Substitutions in a nanobody designed against CheE

The target was chemotaxis protein CheE from Phenylobacterium.

Target sequence: MTKANVFKYENRLAKSLVTKGGMTASEAIRTATAAVEQVRQPTLNEIDATLREIYELGERLRAGADPEALRAMYAAGNRVVAMAGVFGLAELGQAAYSLCELISRLQTSERHNWRMIEVHLDGLRLLRAPDEHSPEHRQAVLAGLRQVATSIG

Starting nanobody, numbered sequentially along the chain: EVQLVESGGGVVQPGGSLRLSCAASGFTSSLIIDYWYRQAAGIERELIAAINIFGITRYVDSVKGRFTISRDNSENTMYLQMNSLRAEDTGLYYCARFALVRSSGGRVKAYTSWGQGTLVTVSS

A model of the two together, with the target as the first chain:
């Protein structure tokens, strides 16, 4: 759908009774809801594909230092950050940001630390299903990840 | 699922020392944070020290320089060394553990466990 008139729905919802062309507020709401829902599943699918890529790169990094895997994980982590701000996954995005910060510091210091990477990957796994955990637990994960990431250099 | 047992509380004079222990049943986990909390009568439980699996520690200002949190991973025991104790340190001391546990199927779940508390009394 072209978004040349990004605010079209908002303007027409407020004036549904006077809109020529027959669209009611209920029809506009149903149309907007359907449009949002059409992007939800593709976005979640892409997040999940990117997370699978991260976990596969994790297996390479578990085996030892691998600068190409680390660069690829950094790139994939940034894609998760970019996508995860919607659909209730903002905390997943924060964990991905922490992973990218960790990777940047590991690259700058030329260090390899699988355990620190592993802790971030488990954070991603947990925060992909946030409704299964209390807000306190989700925040404890994020605080723990930040502490680990900032402990380098 | 995690069981925590504190020990080492007691009565001590001001300026004295105590060492608290917290024995925990272990997990294989990528993120464990161990905590000490204390609770004086009529007051909400206060976090005073934390240590993660990598040995990174944090303290509230009122105990910095006097209290030291540590852990022996091979025994799965954490400690709180309390020196230069003051009357205001009197209270019930709890250990707690936050852990991520991977279940079968690759799901990761978070758990918080609490000990029963051990009483520390600082009085002349």
């Amino acid at each position: 759908m072209t978004k040349a008139n990004v605010f079209k729905y908002e303007n027409r919802l407020a004036k549904s009774l006077v809109t020529k062309g027959g669209m009611t507020a209920s029809e506009a709401i149903r149309t907007a809801t359907a449009a949002v829902e059409q992007v939800r599943q593709p976005t979640l699918n892409e997040i999940d594909a990117t997370l699978r890529e991260i976990y596969e790169l994790g297996e390479r990094l578990r085996a030892g230092a691998d600068p190409e895997a680390l660069r690829a994980m950094y790139a994939a982590g940034n894609r998760v950050v970019a996508m995860a701000g919607v659909f209730g996954l903002a905390e997943l995005g924060q964990a991905a940001y922490s992973l990218c910060e960790l990777i940047s510091r590991l690259q700058t210091s030329e260090r390899h630390n699988w355990r620190m990477i592993e802790v971030h990957l488990d954070g991603l796994r947990l925060l992909r299903a946030p409704d299964e955990h209390s807000p306190e637990h989700r925040q404890a994960v994020l605080a723990g990840l930040r502490q680990v990431a900032t402990s380098i250099g | 699922e995690v069981q925590l047992v504190e020990s080492g509380g007691g009565v001590v004079q001001p300026g004295g020392s105590l060492r608290l222990s917290c024995a925990a049943s272990g997990f294989t986990s990528s993120l464990i944070i161990d905590y000490w909390y204390r609770q004086a009568a009529g007051i909400e439980r206060e976090l005073i020290a934390a240590i993660n699996i990598f040995g990174i520690t944090r303290y509230v200002d009122s105990v910095k320089g006097r209290f030291t949190i540590s852990r022996d991973n091979s025994e799965n025991t954490m400690y709180l060394q309390m020196n230069s104790l003051r009357a205001e340190d009197t209270g019930l001391y709890y250990c707690a553990r936050f852990a991520l546990v991977r279940s079968s199927g690759g799901r990761v779940k978070a758990y918080t466990s609490w000990g029963q508390g051990t009483l520390v009394t600082v009085s002349s």

All complexes were modeled, and all binding outcomes were predicted from them rather than measured.

(1) The first candidate changed binder Y to W at position 35, N to Q at 52 and F to W at 98. Y35 had grazed target A140, N52 had hydrogen-bonded to target Q147, and F98 had rested against target H137, A140 and V141. The complex was predicted to be far less stable than the starting one. No reliable pose emerged, so no single substitution could be blamed.

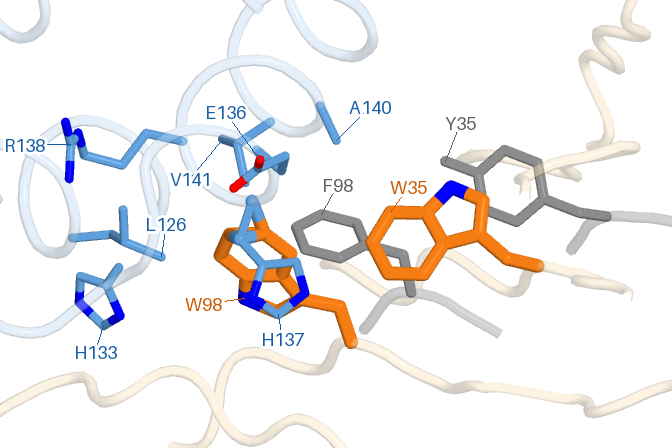
Binder F to W at position 98 and Y to W at 35 near target H137, A140 and V141, with old side chains gray, new ones orange and target residues blue. These views use one predicted model apiece and draw its polar contacts as dashes; only those that persist from model to model count as bonds in the text.

(2) L to V at position 31 shortened a CDR1 side chain that lay against target V119. The computed change in binding was a large decrease. The binder could not be placed reliably; leucine's reach was probably needed for this hydrophobic contact.

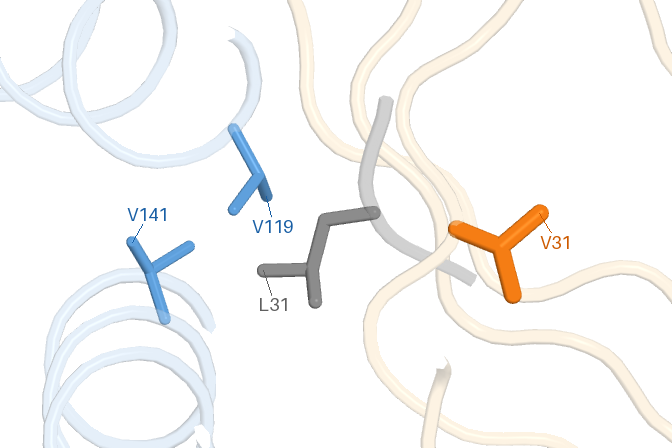
Binder L to V at position 31, with target V119 and V141.

(3) S to V at position 30 replaced a serine that touched target E118 and V119 and hydrogen-bonded to D122. This candidate was expected to bind worse. Valine contacted target V119 and D122 without the hydrogen bond, suggesting that a hydroxyl suited the carboxylate better than a methyl group did.

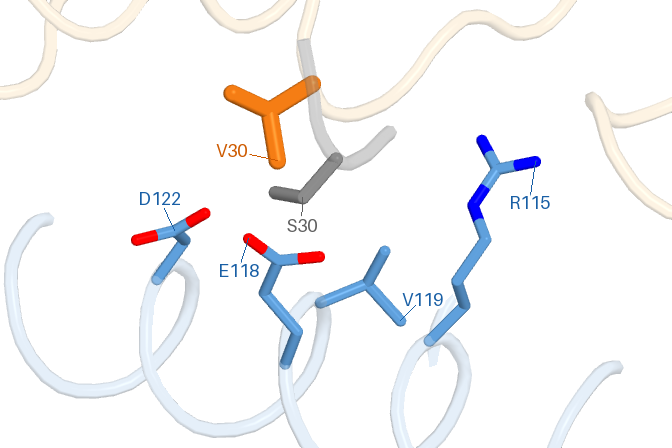
Binder S to V at position 30, with target E118, V119 and D122.

(4) L to R at position 100 altered a CDR3 residue lying against target D122. The prediction put binding sharply down, with no dependable pose. Despite the nearby acid, the site may have lacked room for a long, charged side chain.

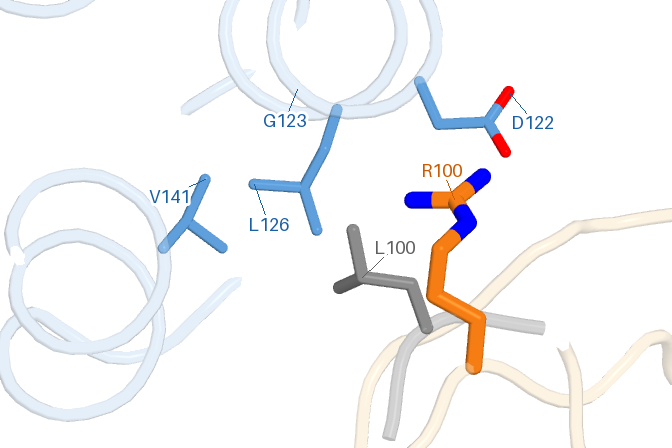
Binder L to R at position 100, overlaid on the earlier pose, with target D122, L126 and V141.

(5) This candidate combined R to N at position 58, R to K at 107 and K to R at 109. R58 had brushed target Q147, R107 had formed a salt bridge with target E132, and K109 had skimmed target L126 and H133. With these in place, predicted binding was about that of the working design, still the starting sequence. N58 remained marginal, and both K107 and R109 paired with target E132. Binder R102 now lay near target R62, and their repulsion may have offset the extra bridge.

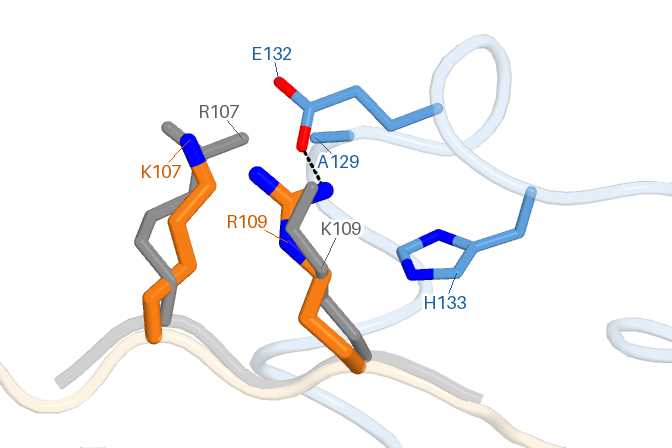
Binder K to R at position 109 and R to K at 107, with target E132 and H133.

(6) Y to H at position 35 accompanied F to Y at 54 and R to L at 58. F54 had nestled against target R115, M116 and V148, while Y35 and R58 had only grazed target A140 and Q147, respectively. The modeled complex was far less stable. Without a trustworthy pose, the cause remained unresolved.

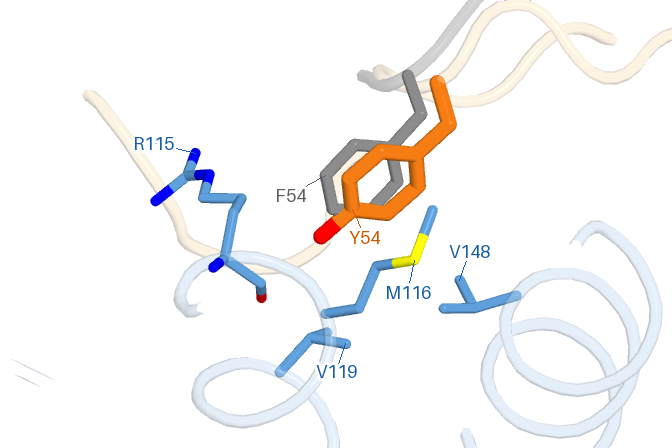
Binder F to Y at position 54, with target R115, M116, V119 and V148.

(7) G to D at position 55 changed a CDR2 residue with no consistent target contact. The computed change in binding was an increase, and this became the working design. Aspartate made no lasting contact either, so the contacts did not explain the gain.

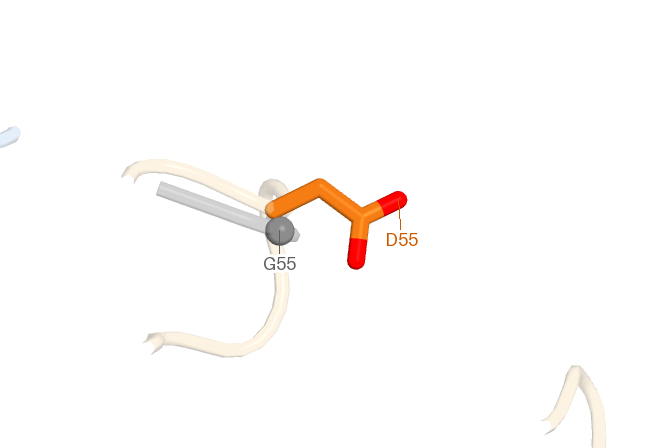
Binder G to D at position 55, with no target residue near enough to draw.

(8) R to N at position 58 was tried alone, where arginine had lightly touched target Q147. The candidate was expected to bind about as well as the working design and was not kept. Asparagine made the same faint contact, consistent with a peripheral position.

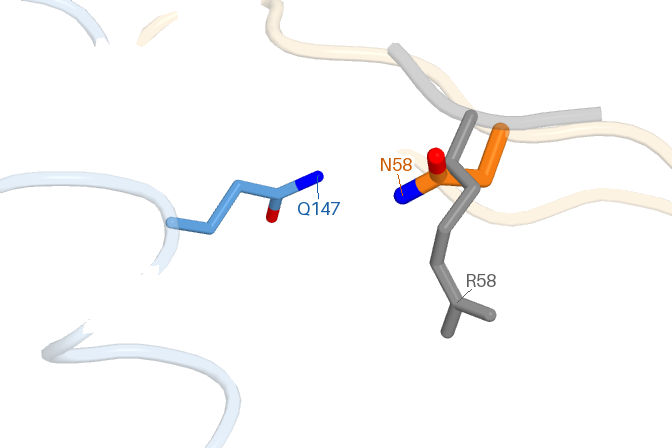
Binder R to N at position 58, with target Q147.

(9) S to L at position 30 joined F to M at 54 and I to H at 56. S30 had hydrogen-bonded to target D122, F54 had covered target R115, M116, V119 and V148, and I56 had leaned on target Q147 and S151. Predicted binding fell steeply, and the pose was uncertain. Losing the serine hydroxyl or disturbing CDR2 packing could each have contributed.

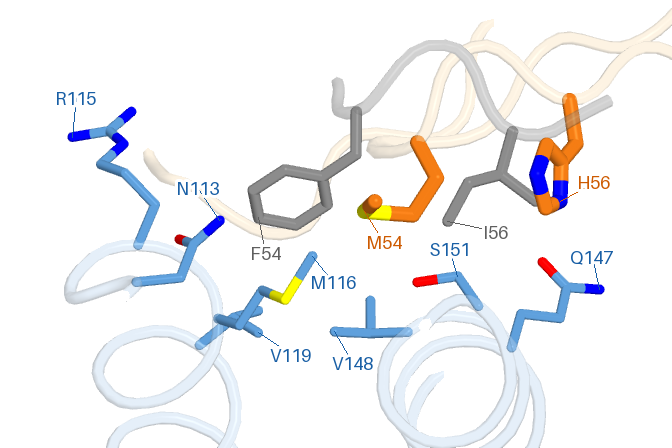
Binder F to M at position 54 and I to H at 56, with target M116, Q147, V148 and S151.

(10) This candidate carried I to S at position 53, R to N at 58 and A to L at 99. I53 and R58 had just reached target R115 and Q147, respectively; A99 had no persistent contact. With these substitutions, predicted binding was stronger, and all three entered the working design. S53 gained a backbone hydrogen bond with target R115, and binder R102 a salt bridge with target E118, while contacts at 58 and 99 were unchanged. The new bonds plausibly helped, though neither S53 nor L99 was tested alone.

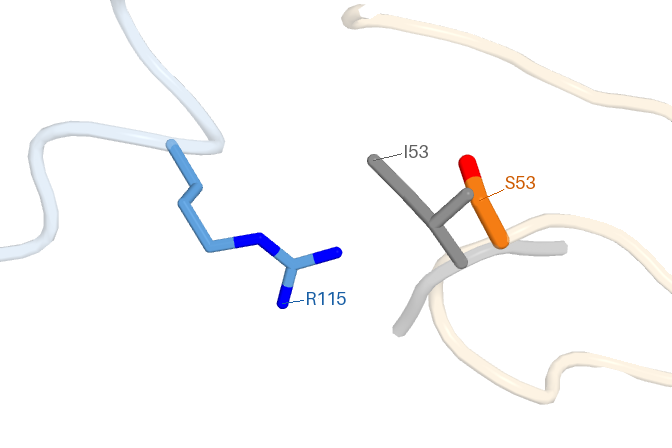
Binder I to S at position 53, with target R115.

(11) S to A at position 29 came with R to Q at 102 and Y to M at 111. R102 had bridged to target E118 and D122 while sitting near the positive R125. S29 had no regular contact, and Y111 had grazed target H137. The complex was predicted to be more stable, and all three were carried forward. Q102 hydrogen-bonded to both acids, while A29 and M111 added no contacts. Binder I33 gained packing against target A140, and binder L100 against target D122 and V141. Relief of charge repulsion was a plausible but unisolated cause.

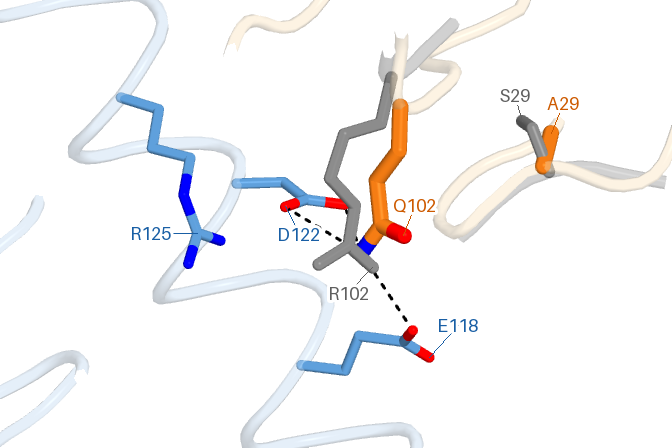
Binder R to Q at position 102 and S to A at 29, with target E118, D122 and R125.

(12) L to W at position 31 was combined with F to W at 54 and V to Q at 108. L31 had touched target V119, F54 the target patch around M116 and V148, and V108 target D122, R125 and L126. The computed change in binding was a large decrease. No credible pose was found; the bulky tryptophans may have crowded the interface, or glutamine weakened nonpolar packing.

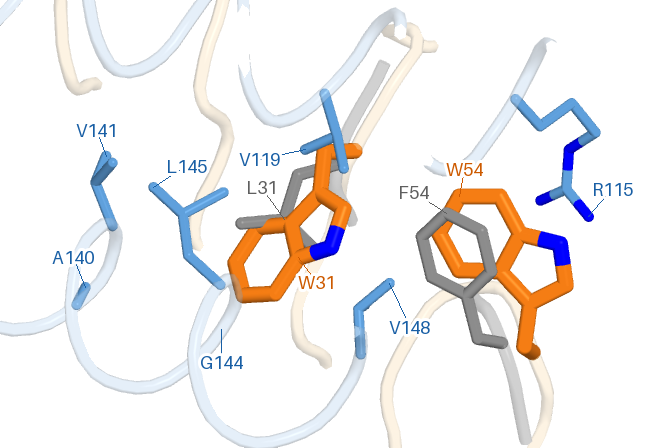
Binder L to W at position 31 and F to W at 54, overlaid on the earlier pose, with target R115, V119, V141 and V148.

(13) F to Y at position 54 joined Q to K at 102 and T to H at 112. F54 had contacted target R115, M116, V119 and V148; Q102 had hydrogen-bonded to target E118 and D122, and T112 to target H137. This candidate was expected to bind far worse. Y54 lost target R115 and V119, K102 paired with both acids but approached target R125, and H112 touched target H137 without hydrogen bonding. Binder I33's packing and S53's hydrogen bond also disappeared. Poorer packing, lost bonds and renewed repulsion could all have mattered.

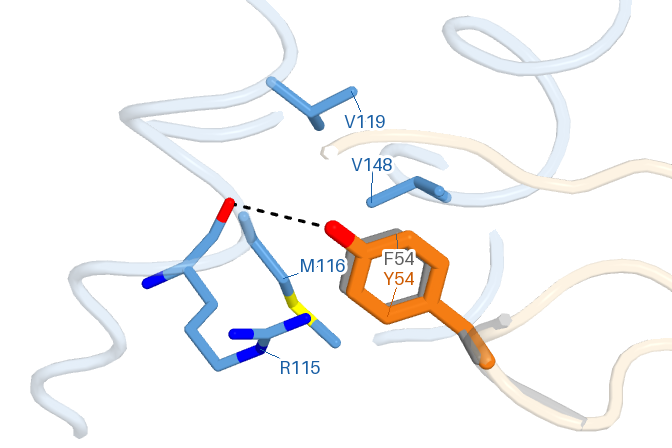
Binder F to Y at position 54, beside target R115, M116, V119 and V148.

(14) L to Y at position 31 accompanied S to D at 53 and F to I at 98. L31 had met target V119, S53 had bonded to target R115, and F98 had covered target H137, A140 and V141. The prediction put binding far lower. The pose was unreliable, leaving disrupted hydrophobic fit as only a possible explanation.

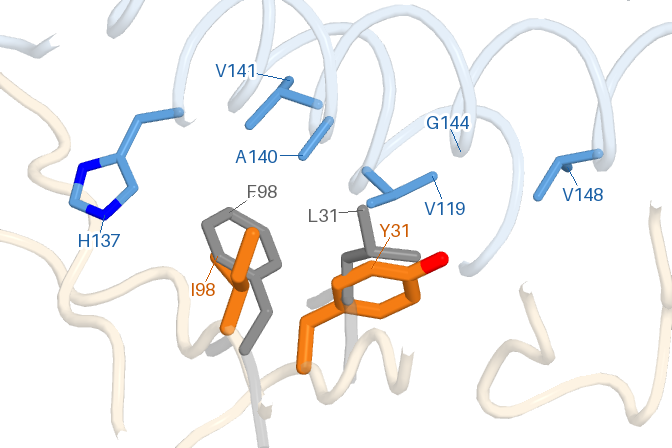
Binder L to Y at position 31 and F to I at 98, with target V119, H137, A140 and V141.

(15) F to L at position 54 came with G to Y at 106 and M to F at 111. F54 had spanned target R115, M116, V119 and V148; G106 and M111 had brushed target R125 and H137, respectively. With these in place, predicted binding was much weaker than for the working design. L54 retained only target V148, Y106 gained packing and a backbone hydrogen bond with target R125, and F111 stayed marginal. The loss at 54 may have outweighed the new contacts.

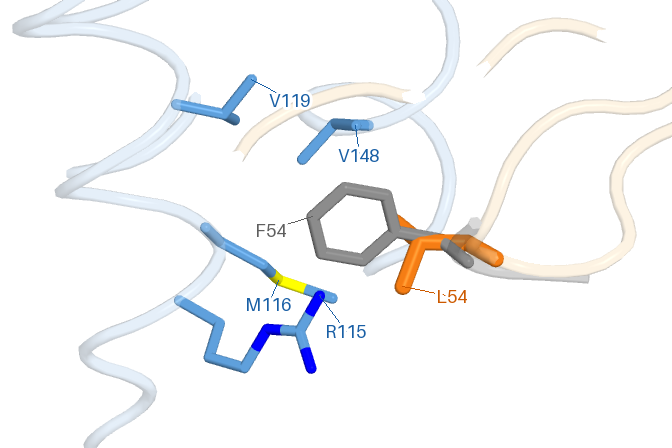
Binder F to L at position 54, with target R115, M116, V119 and V148.

The best design was candidate 11, which had a confidently modeled interface and was predicted to bind far better than the start. Its substituted residues were A29, S53, D55, N58, L99, Q102 and M111.

Final sequence: EVQLVESGGGVVQPGGSLRLSCAASGFTASLIIDYWYRQAAGIERELIAAINSFDITNYVDSVKGRFTISRDNSENTMYLQMNSLRAEDTGLYYCARFLLVQSSGGRVKAMTSWGQGTLVTVSS

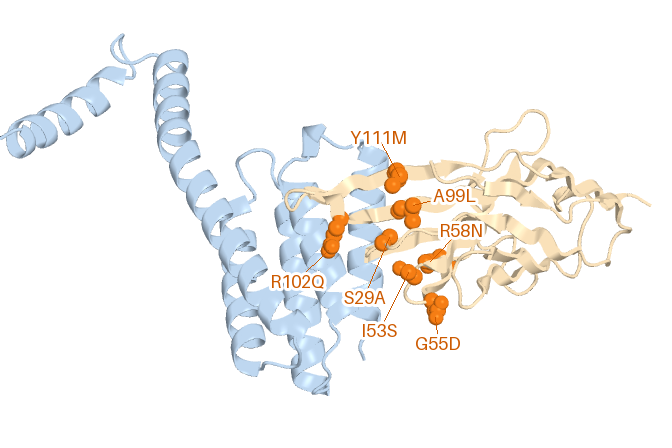
The final complex, with the target pale blue, the binder pale orange and side chains differing from the start as orange spheres.

Overall, the predictions favored closely fitted hydrophobic binder residues: L31 against target V119, F54 across target R115, M116, V119 and V148, F98 against target H137, A140 and V141, and L100 against target D122 and V141. Single substitutions supported both leucines. Every replacement of either phenylalanine fared far worse, though always alongside other changes.

Around this core, the favored design offered neutral hydrogen-bond donors to the target's acids, S30 to D122 and Q102 to E118 and D122. It also linked binder S53 to target R115, N52 and N58 to target Q147, T112 to target H137, and R107 to target E132. Aspartate was favored at binder position 55 without an evident contact. The predictions argued against resizing the core side chains, making position 30 nonpolar, and placing positive charge at 100 or, less certainly, at 102.